Biochemist: The target is the DUF3489 domain-containing protein from Alphaproteobacteria, and the binder is a 94-residue minibinder. I'd like to take the substitutions one step at a time, each made on the best design so far.
Target: MKATKPATPAAAQPEPATSRPPREGTKAAQVVEMLGKTEGVTVSQISEATGWLPHSVRGFLAGALKKTHGMAAVSEAAEGGRVYRLAAGGSQ
Starting binder: SRERAILREFAAVAGPGGDDPAFYIANLYIGFYDPDTGTLDERGIAEQVEELREDPREAERIERALERFIRRHPEGAAAFMRFLREELRRLRAR

The predicted pose of the binder on its target:
Amino acid sequence: MKATKPATPAAAQPEPATSRPPREGTKAAQVVEMLGKTEGVTVSQISEATGWLPHSVRGFLAGALKKTHGMAAVSEAAEGGRVYRLAAGGSQ
Amino acid sequence: SRERAILREFAAVAGPGGDDPAFYIANLYIGFYDPDTGTLDERGIAEQVEELREDPREAERIERALERFIRRHPEGAAAFMRFLREELRRLRAR
């Protein structure tokens, strides 16, 4: 029995704490999985893995991840480029 | 509202896979601008533009796409478009 609930239309609940994971098998789901890694990921790594252009990756991280999926990414500068990971929104 | 219609039109022009740099601009709009209040998260936008220092060719493509979008929609979300253009200009001038 699967307990995972698909995204439900929320007429009155546009809260960031309510995650709406991407559909399985999509590029967005792949990105979210990569962001879950402890070491995080760079834009280049996401771009190579998904085939998305860098501006599409940056756009996804800046906008759609939060607005469409209810998740947030944090980032920090590092030697190999800026590293992104999912924010610990009370779930870890 | 009018800003949402512009964004839908913009996304349709940018193509289904988001291959056009306009996709980046649209995502910054939805993430950092509230058209109902006119509130612009200037710090958030500036931080995103600063990340483009690692990729100046992409920054240039985004700037060109923004100028094209402003020409097509001169009144749409003017505060957002003007602020983003200034930030991209500052990045390029450095």
How does the starting design sit?

Structural biologist: One caution first: every structure and every outcome here is computed, and nothing has been measured. In the model, the binder lays its second helix, the loop before it and parts of helices 3 and 4 over a target stretch running from about Pro54 to Lys67. Backbone hydrogen bonds from the binder's Gly18 and Asp19 reach target Ser56 and His55. On helix 2, Phe23 rests on target Ser56 and Gly59, Tyr24 on Arg58, Asn27 on Gly59 and Gly63, and Ile30 on Lys67. Asn27 also hydrogen-bonds to the backbone of target Ala64. On helix 3, Glu51 reaches target Arg82 and Tyr84, while Glu58 on helix 4 touches Pro54 and hydrogen-bonds to His55.

Biochemist: The first step has two substitutions, aspartate 19 to asparagine in the loop and tyrosine 24 to phenylalanine on helix 2. What happens?

Structural biologist: Computed binding goes up, and this becomes the best design so far. The binder shifts on the target. Asp19 used only its backbone, to His55; the side chain of Asn19 now hydrogen-bonds to the backbone of target Gly51 and Leu53, and it also touches Trp52. Residue 24 moves from target Arg58 to His55, where an aromatic ring plausibly suits an aromatic neighbor. Phe23 gains Trp52 and Phe60, and Glu51 now meets Arg58. The two changes came together, so neither can claim the gain.

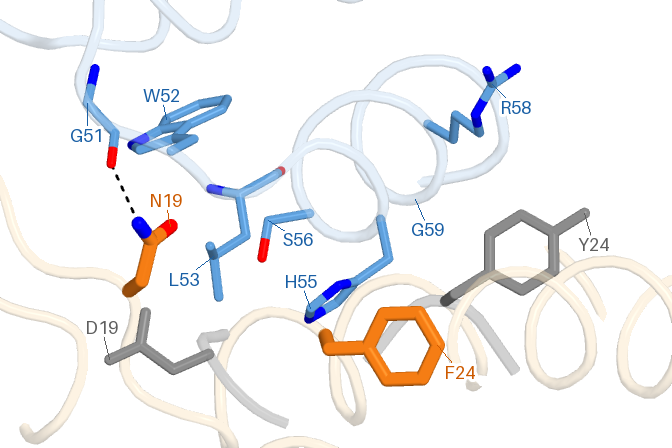
Asp19 to Asn and Tyr24 to Phe, with old side chains in gray, new ones in orange and target residues Gly51, Trp52, Leu53, His55, Ser56, Arg58 and Gly59 in blue. Each close-up shows one of several predicted models, with close polar atoms joined by dashes; the discussion ignores those that don't recur across predictions.

Biochemist: Next, in the same loop, glycine 18 to glutamate. How does that fare?

Structural biologist: Computed binding drops sharply, so the best design so far stays as it was. Gly18 has only a marginal contact with target Trp52, and with glutamate there the model no longer places the binder with confidence. A likely reason is that a bulky, charged side chain is hard to fit where glycine had none.

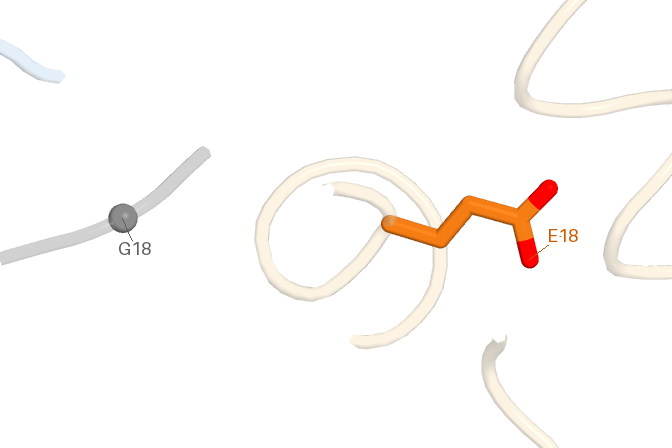
Gly18 to Glu, laid onto the earlier design's pose, with no target residue close enough to be drawn.

Biochemist: The next step combines phenylalanine 24 to histidine, glutamine 48 to tryptophan and glutamate 58 to leucine, on helices 2, 3 and 4. What do the predictions say?

Structural biologist: This is predicted to weaken binding by a large margin, and it is not carried forward. Before the change, Phe24 lies on target His55, Gln48 on Arg58, and Glu58 on Leu53 and His55. Afterwards there is no dependable placement from which to read contacts. Leucine does remove the charge at 58, but three changes at once leave the cause open.

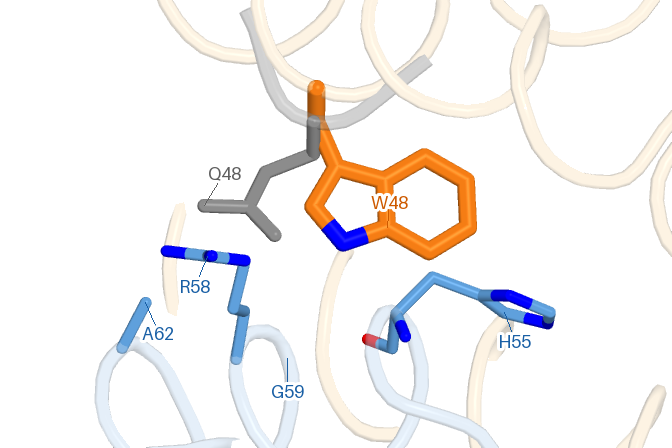
Gln48 to Trp, laid onto the earlier design's pose, with target residues His55, Arg58, Gly59 and Ala62.

Biochemist: Now a substitution on helix 5, glycine 76 to alanine. Does it matter?

Structural biologist: It does, and heavily: computed binding goes far down, and the previous design is kept. Gly76 has no steady contact with the target, so the interface doesn't explain the result. The change adds a single methyl group, yet confidence in the docked model is lost. An effect within the binder's own fold is possible, but the contacts can't show it.

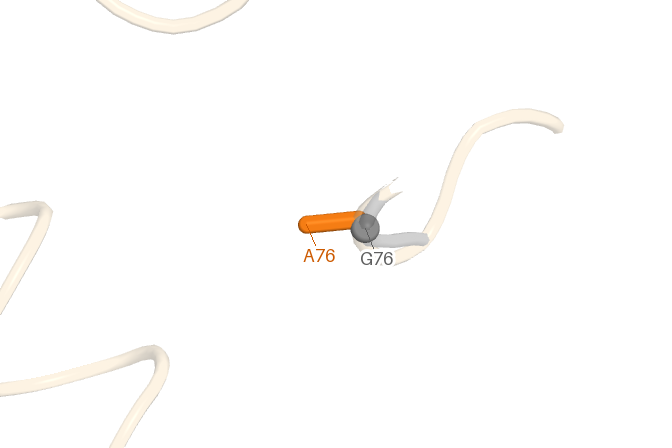
Gly76 to Ala, laid onto the earlier design's pose, with no target residue close enough to be drawn.

Biochemist: Back on helix 2, phenylalanine 24 to threonine, by itself. What is the outcome?

Structural biologist: Binding is predicted to weaken greatly, and the substitution is dropped. Phe24 covers target His55 with its ring. Threonine is smaller and has no ring, which probably leaves too little surface against that histidine. The model gives no trustworthy pose for the variant, so its new contacts are unknown.

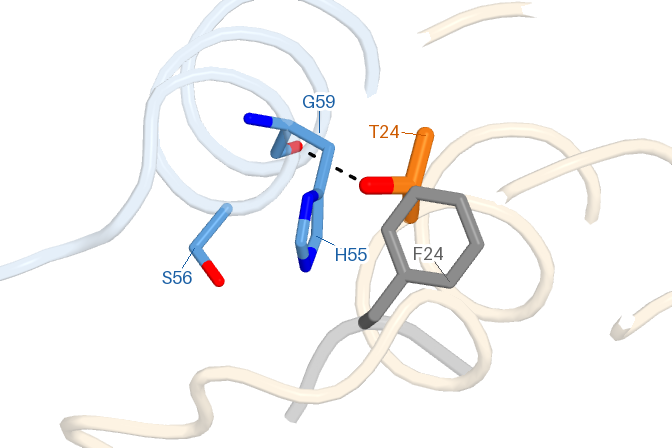
Phe24 to Thr, with target residues His55, Ser56 and Gly59.

Biochemist: What about asparagine 19 to serine, in the loop?

Structural biologist: Computed binding falls a long way, and asparagine stays. The Asn19 side chain holds the backbone of target Gly51 and Leu53 and lies against Trp52 and Leu53. Serine is polar too, but shorter and without the amide group, so it probably can't replace both hydrogen bonds. The predicted complex is no longer confident.

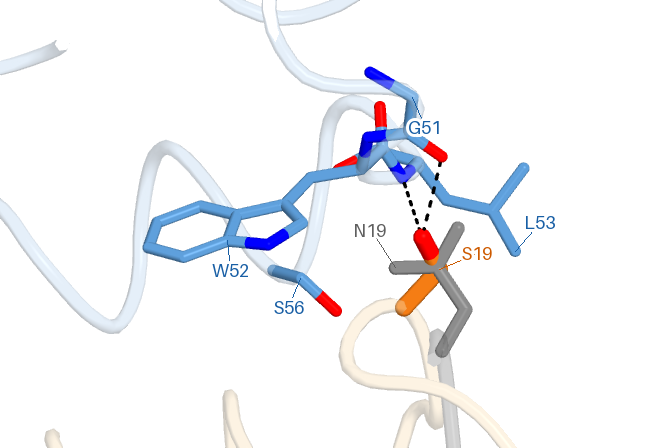
Asn19 to Ser, with target residues Gly51, Trp52, Leu53 and Ser56.

Biochemist: The next step has three substitutions: asparagine 27 to glutamate and phenylalanine 32 to histidine on helix 2, and glutamate 51 to arginine on helix 3. How do they do together?

Structural biologist: Together they are predicted to weaken binding severely, and the best design so far stands. Asn27 touches target Gly59 and Phe60 and hydrogen-bonds to the backbone of Ala64; Phe32 rests on Ala62; Glu51 forms a salt bridge with Arg58. Arginine at 51 would set positive charge against positive charge, a plausible contributor. Still, with no confident pose and three changes, the loss can't be divided among them.

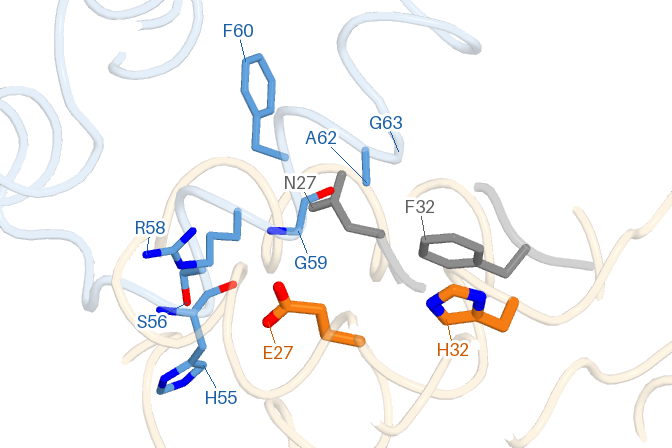
Asn27 to Glu and Phe32 to His, laid onto the earlier design's pose, with target residues His55, Ser56, Arg58, Gly59, Phe60, Ala62 and Gly63.

Biochemist: Another triple: alanine 46 and glutamate 47, both to arginine, on helix 3, and aspartate 55 to glutamate in the loop that follows. Where does that lead?

Structural biologist: Computed binding goes up by a large margin, and all three substitutions are carried forward. Only position 55 shows a change at the interface. Asp55 has no steady target contact, whereas Glu55 lies against target Pro54 and His55 and hydrogen-bonds to His55. The longer side chain probably helps it reach. Arg46 and Arg47 touch nothing steadily, just like the residues they replace, so the contacts can't say whether they contribute.

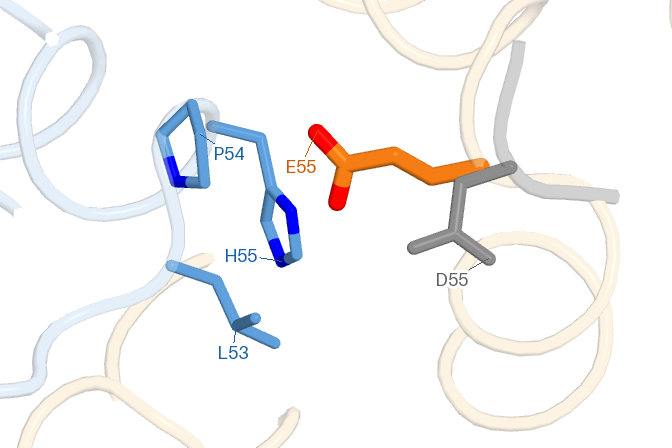
Asp55 to Glu, with the old binder laid onto the new pose and target residues Leu53, Pro54 and His55.

Biochemist: From that design, the next step takes arginine 2 to glutamine on helix 1, with phenylalanine 23 to tyrosine and glycine 31 to asparagine on helix 2. What follows?

Structural biologist: A large predicted loss follows, and none of the three is kept. Phe23 is the substantial contact here, nestled against target Trp52, Ser56 and Phe60. Arg2 has no steady contact, and Gly31 only grazes Ala62 and Gly63. Tyrosine keeps the ring but adds a polar hydroxyl, which may suit those greasy neighbors less well. The other two changes could matter as much, and the variant has no reliable pose to settle it.

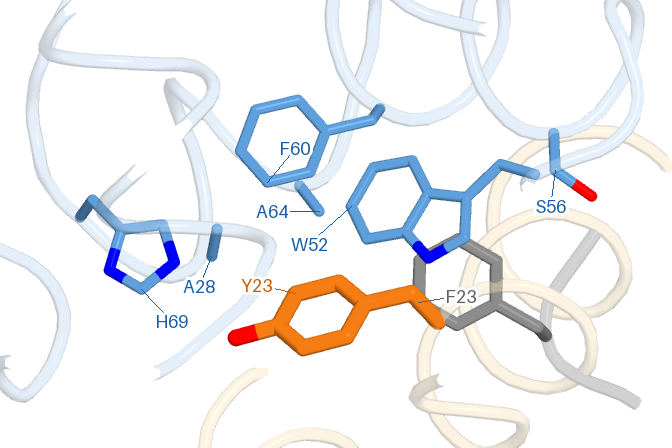
Phe23 to Tyr, with target residues Ala28, Trp52, Ser56, Phe60, Ala64 and His69.

Biochemist: Then asparagine 27 to arginine, glutamate 51 to isoleucine and glutamate 55 to tyrosine, all in one step?

Structural biologist: Computed binding goes down steeply, and the best design so far is unchanged. All three positions touch the target beforehand: Asn27 at Gly59, Phe60 and the backbone of Ala64, Glu51 in its salt bridge with Arg58, and Glu55 at Pro54 and His55. Isoleucine and tyrosine both remove negative charge, and isoleucine can't form a salt bridge. That may be part of the loss, but the step can't isolate it, and the complex is no longer modelled with confidence.

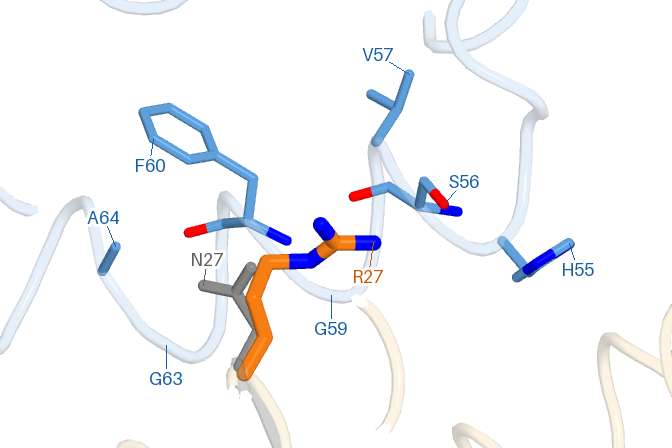
Asn27 to Arg, laid onto the earlier design's pose, with target residues His55, Ser56, Val57, Gly59, Phe60, Gly63 and Ala64.

Biochemist: Next, phenylalanine 23 to methionine, phenylalanine 24 to histidine and glutamate 51 to glutamine.

Structural biologist: The predictions put this far below the best design so far, which is retained. The step removes Phe23 from target Trp52, Ser56 and Phe60, Phe24 from His55, and the charge that pairs Glu51 with Arg58. Glutamine is close to glutamate in size but neutral, so that salt bridge can't form. Which change costs most is unknown, since no confident pose comes back.

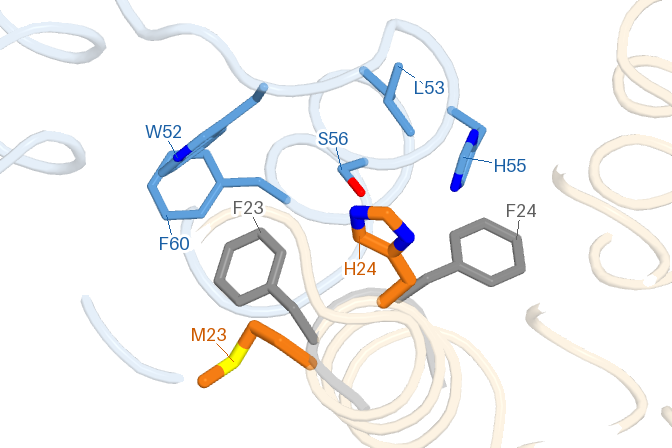
Phe23 to Met and Phe24 to His, laid onto the earlier design's pose, with target residues Trp52, Leu53, His55, Ser56 and Phe60.

Biochemist: Leucine 52 to threonine on helix 3, together with glutamate 55 to isoleucine in the loop?

Structural biologist: Binding is again predicted to weaken by a wide margin, and the pair is set aside. This time the contacts can be read. Thr52 still touches target His55, as Leu52 did. Ile55 also touches His55 but loses Pro54 and the hydrogen bond, as expected of a side chain with no polar group. Elsewhere, Gly18 loses its backbone hydrogen bond to Ser56, Asn27 its bond to the backbone of Ala64, and Phe23 its contact with Phe60. Ile30 gains Ala64, and Glu58 gains a hydrogen bond to His55. The two changes can't be separated.

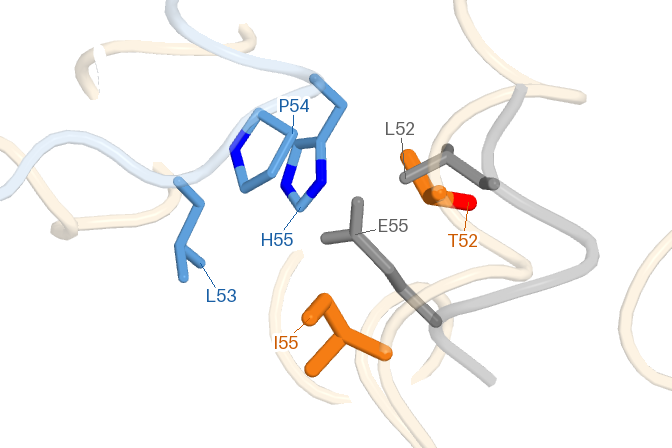
Glu55 to Ile and Leu52 to Thr, with target residues Leu53, Pro54 and His55.

Biochemist: On helix 4, glutamate 58 to aspartate, on its own?

Structural biologist: Computed binding falls heavily, and glutamate remains. Glu58 rests on target Leu53 and His55; Asp58 keeps His55 but loses Leu53, probably because it is shorter. Around it, Ile30 gives up Gly63, and Glu55 exchanges its packing on His55 for a salt bridge with Arg58. These are modest shifts, and they don't fully account for so large a drop.

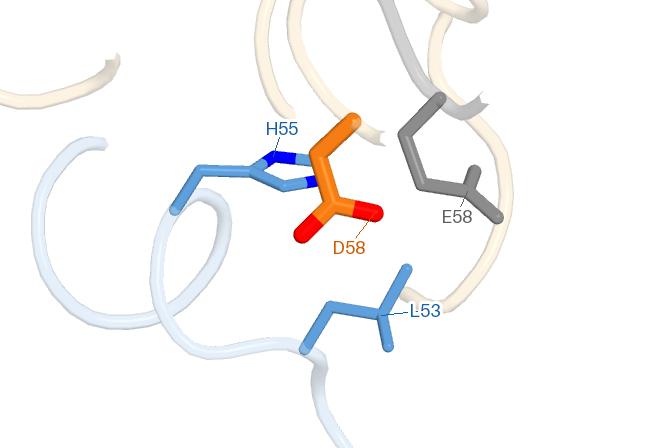
Glu58 to Asp, with target residues Leu53 and His55.

Biochemist: Now asparagine 19 to glutamate, phenylalanine 23 to leucine and glutamate 55 to serine in one step.

Structural biologist: This set is predicted to weaken binding badly, and it goes no further. Asn19 holds the backbone of target Gly51 and Leu53, Phe23 covers Trp52, Ser56 and Phe60, and Glu55 meets Pro54 and His55. Leucine offers no ring and serine is much shorter than glutamate, so either could plausibly cost contact. No one change can be blamed, and the variant's placement is uncertain.

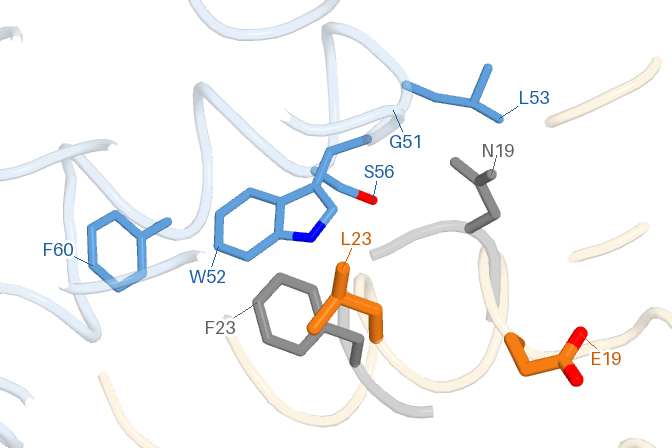
Phe23 to Leu and Asn19 to Glu, with target residues Gly51, Trp52, Leu53, Ser56 and Phe60.

Biochemist: And asparagine 19 to phenylalanine alone?

Structural biologist: Computed binding plunges, so asparagine is kept. Its side chain hydrogen-bonds to the backbone of target Gly51 and Leu53, and phenylalanine's side chain can't hydrogen-bond in that way. That is the likely problem, though without a confident pose the new contacts can't be checked.

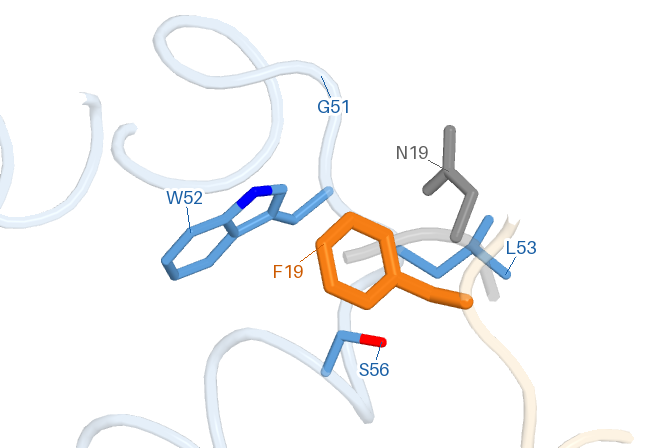
Asn19 to Phe, with target residues Gly51, Trp52, Leu53 and Ser56.

Biochemist: Phenylalanine 24 to serine, also alone?

Structural biologist: A steep drop in computed binding, and phenylalanine stays. Serine is small and polar, so it probably can't cover target His55 as the ring does. The model finds no settled position for this variant.

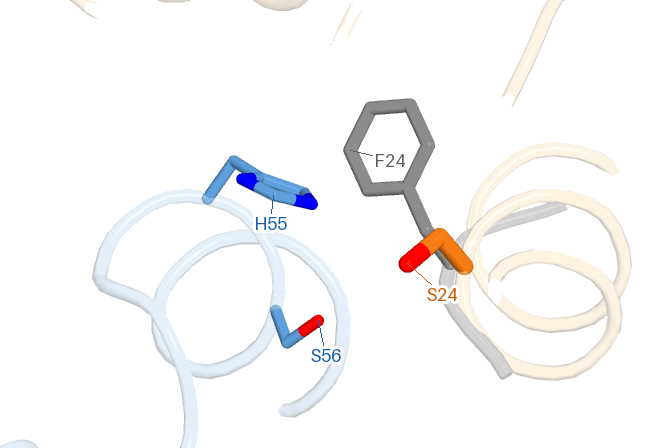
Phe24 to Ser, laid onto the earlier design's pose, with target residues His55 and Ser56.

Biochemist: The next step joins arginine 2 to methionine, phenylalanine 23 to methionine and glutamate 58 to lysine.

Structural biologist: It is predicted to weaken binding greatly, and nothing is carried forward. Arg2 has no steady target contact, but Phe23 sits on target Trp52, Ser56 and Phe60, and Glu58 on Leu53 and His55. Lysine reverses the charge at 58, and methionine removes the ring at 23. Either might hurt, but the step doesn't say which, and the pose is lost.

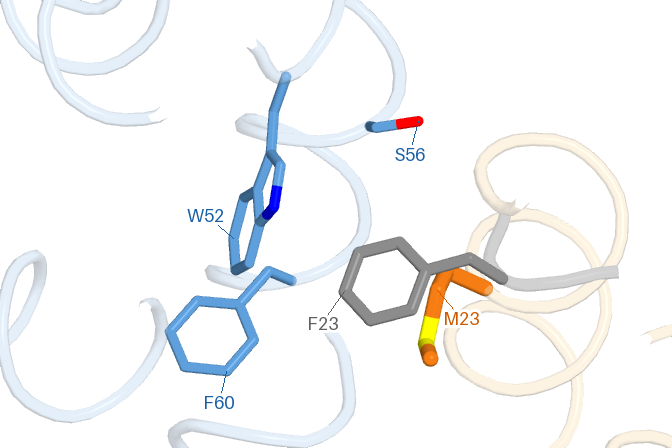
Phe23 to Met, laid onto the earlier design's pose, with target residues Trp52, Ser56 and Phe60.

Biochemist: Glycine 17 to histidine in the loop, with glutamate 58 to histidine on helix 4?

Structural biologist: Computed binding goes far down, and the best design so far holds. Gly17 makes a backbone hydrogen bond to target Trp52, and Glu58 touches Leu53 and His55. Histidine adds bulk at 17 and takes away the negative charge at 58. Both are possible causes, neither is isolated, and the model can't place the variant reliably.

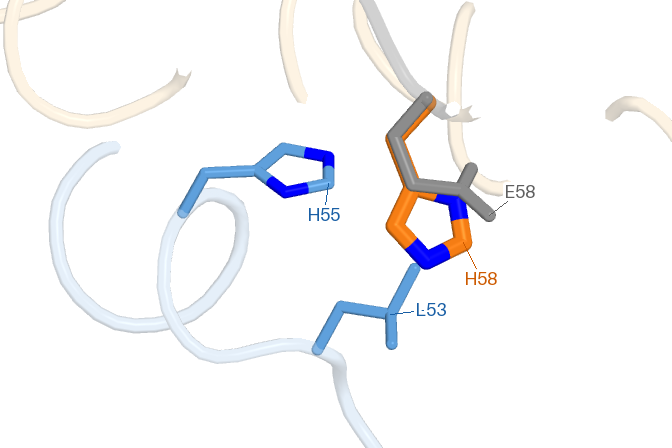
Glu58 to His, laid onto the earlier design's pose, with target residues Leu53 and His55.

Biochemist: Isoleucine 30 to leucine, on helix 2?

Structural biologist: This one is predicted to strengthen binding, by a clear but not large margin, and it becomes the best design so far. Ile30 lies on target Gly63 and Lys67. Leu30 keeps both and adds Ala64, and its backbone now hydrogen-bonds to Lys67. The two side chains are equally greasy and equal in size, so the difference probably lies in their shape.

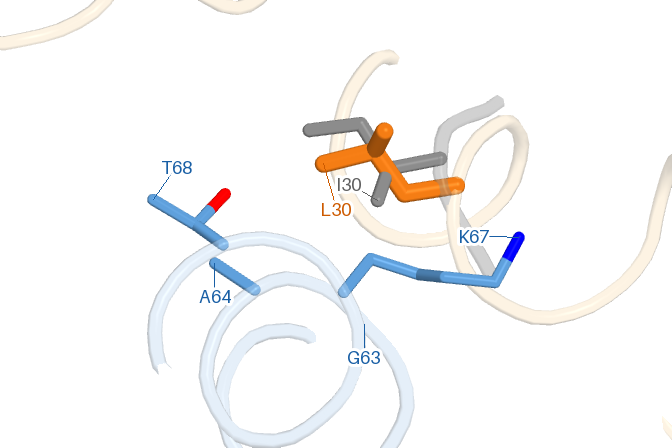
Ile30 to Leu, with target residues Gly63, Ala64, Lys67 and Thr68.

Biochemist: So which design comes out on top overall?

Structural biologist: The one with leucine 30. It also carries asparagine 19, phenylalanine 24, arginines 46 and 47, and glutamate 55, and its computed binding is far better than the starting design's.
Final binder: SRERAILREFAAVAGPGGNDPAFFIANLYLGFYDPDTGTLDERGIRRQVEELREEPREAERIERALERFIRRHPEGAAAFMRFLREELRRLRAR

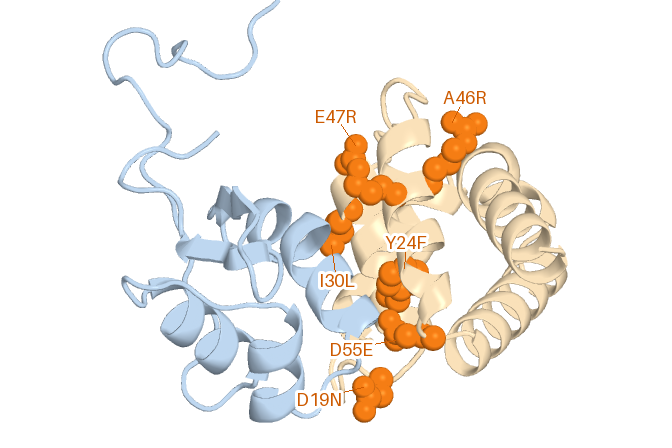
The whole final complex, with the target in pale blue, the binder in pale orange and the side chains that differ from the start as orange spheres.

Biochemist: What, then, does this target want from a binder?

Structural biologist: The predictions favor an aromatic and greasy helix 2, flanked by a precise loop and a few acids. Position 24 wants phenylalanine over target His55: threonine and serine each fail alone, and histidine fails in company. Position 23 seems to want phenylalanine against Trp52 and Phe60, but tyrosine, methionine and leucine were tried only alongside other changes. Leucine at 30 suits the patch formed by Gly63, Ala64 and Lys67.

In the loop, position 19 wants asparagine, whose side chain holds the backbone of target Gly51 and Leu53. Serine and phenylalanine both fail there alone. Glycine 18 should stay small, since glutamate is costly.

Near target His55 and Arg58, acids look favorable. Glutamate 58 is the best supported, because even aspartate is predicted to be much worse. Glutamate 55 and glutamate 51 fit the same pattern, as does asparagine 27 with its bond to the backbone of Ala64, but their replacements always came in groups, so those lessons are tentative.

What to avoid is trimming the ring at 24, shortening the acid at 58, or crowding the loop at 18. Glycine 76 is a warning of another kind: it never touches the target, yet alanine there is predicted to be very harmful. The interface contacts alone don't tell the whole story.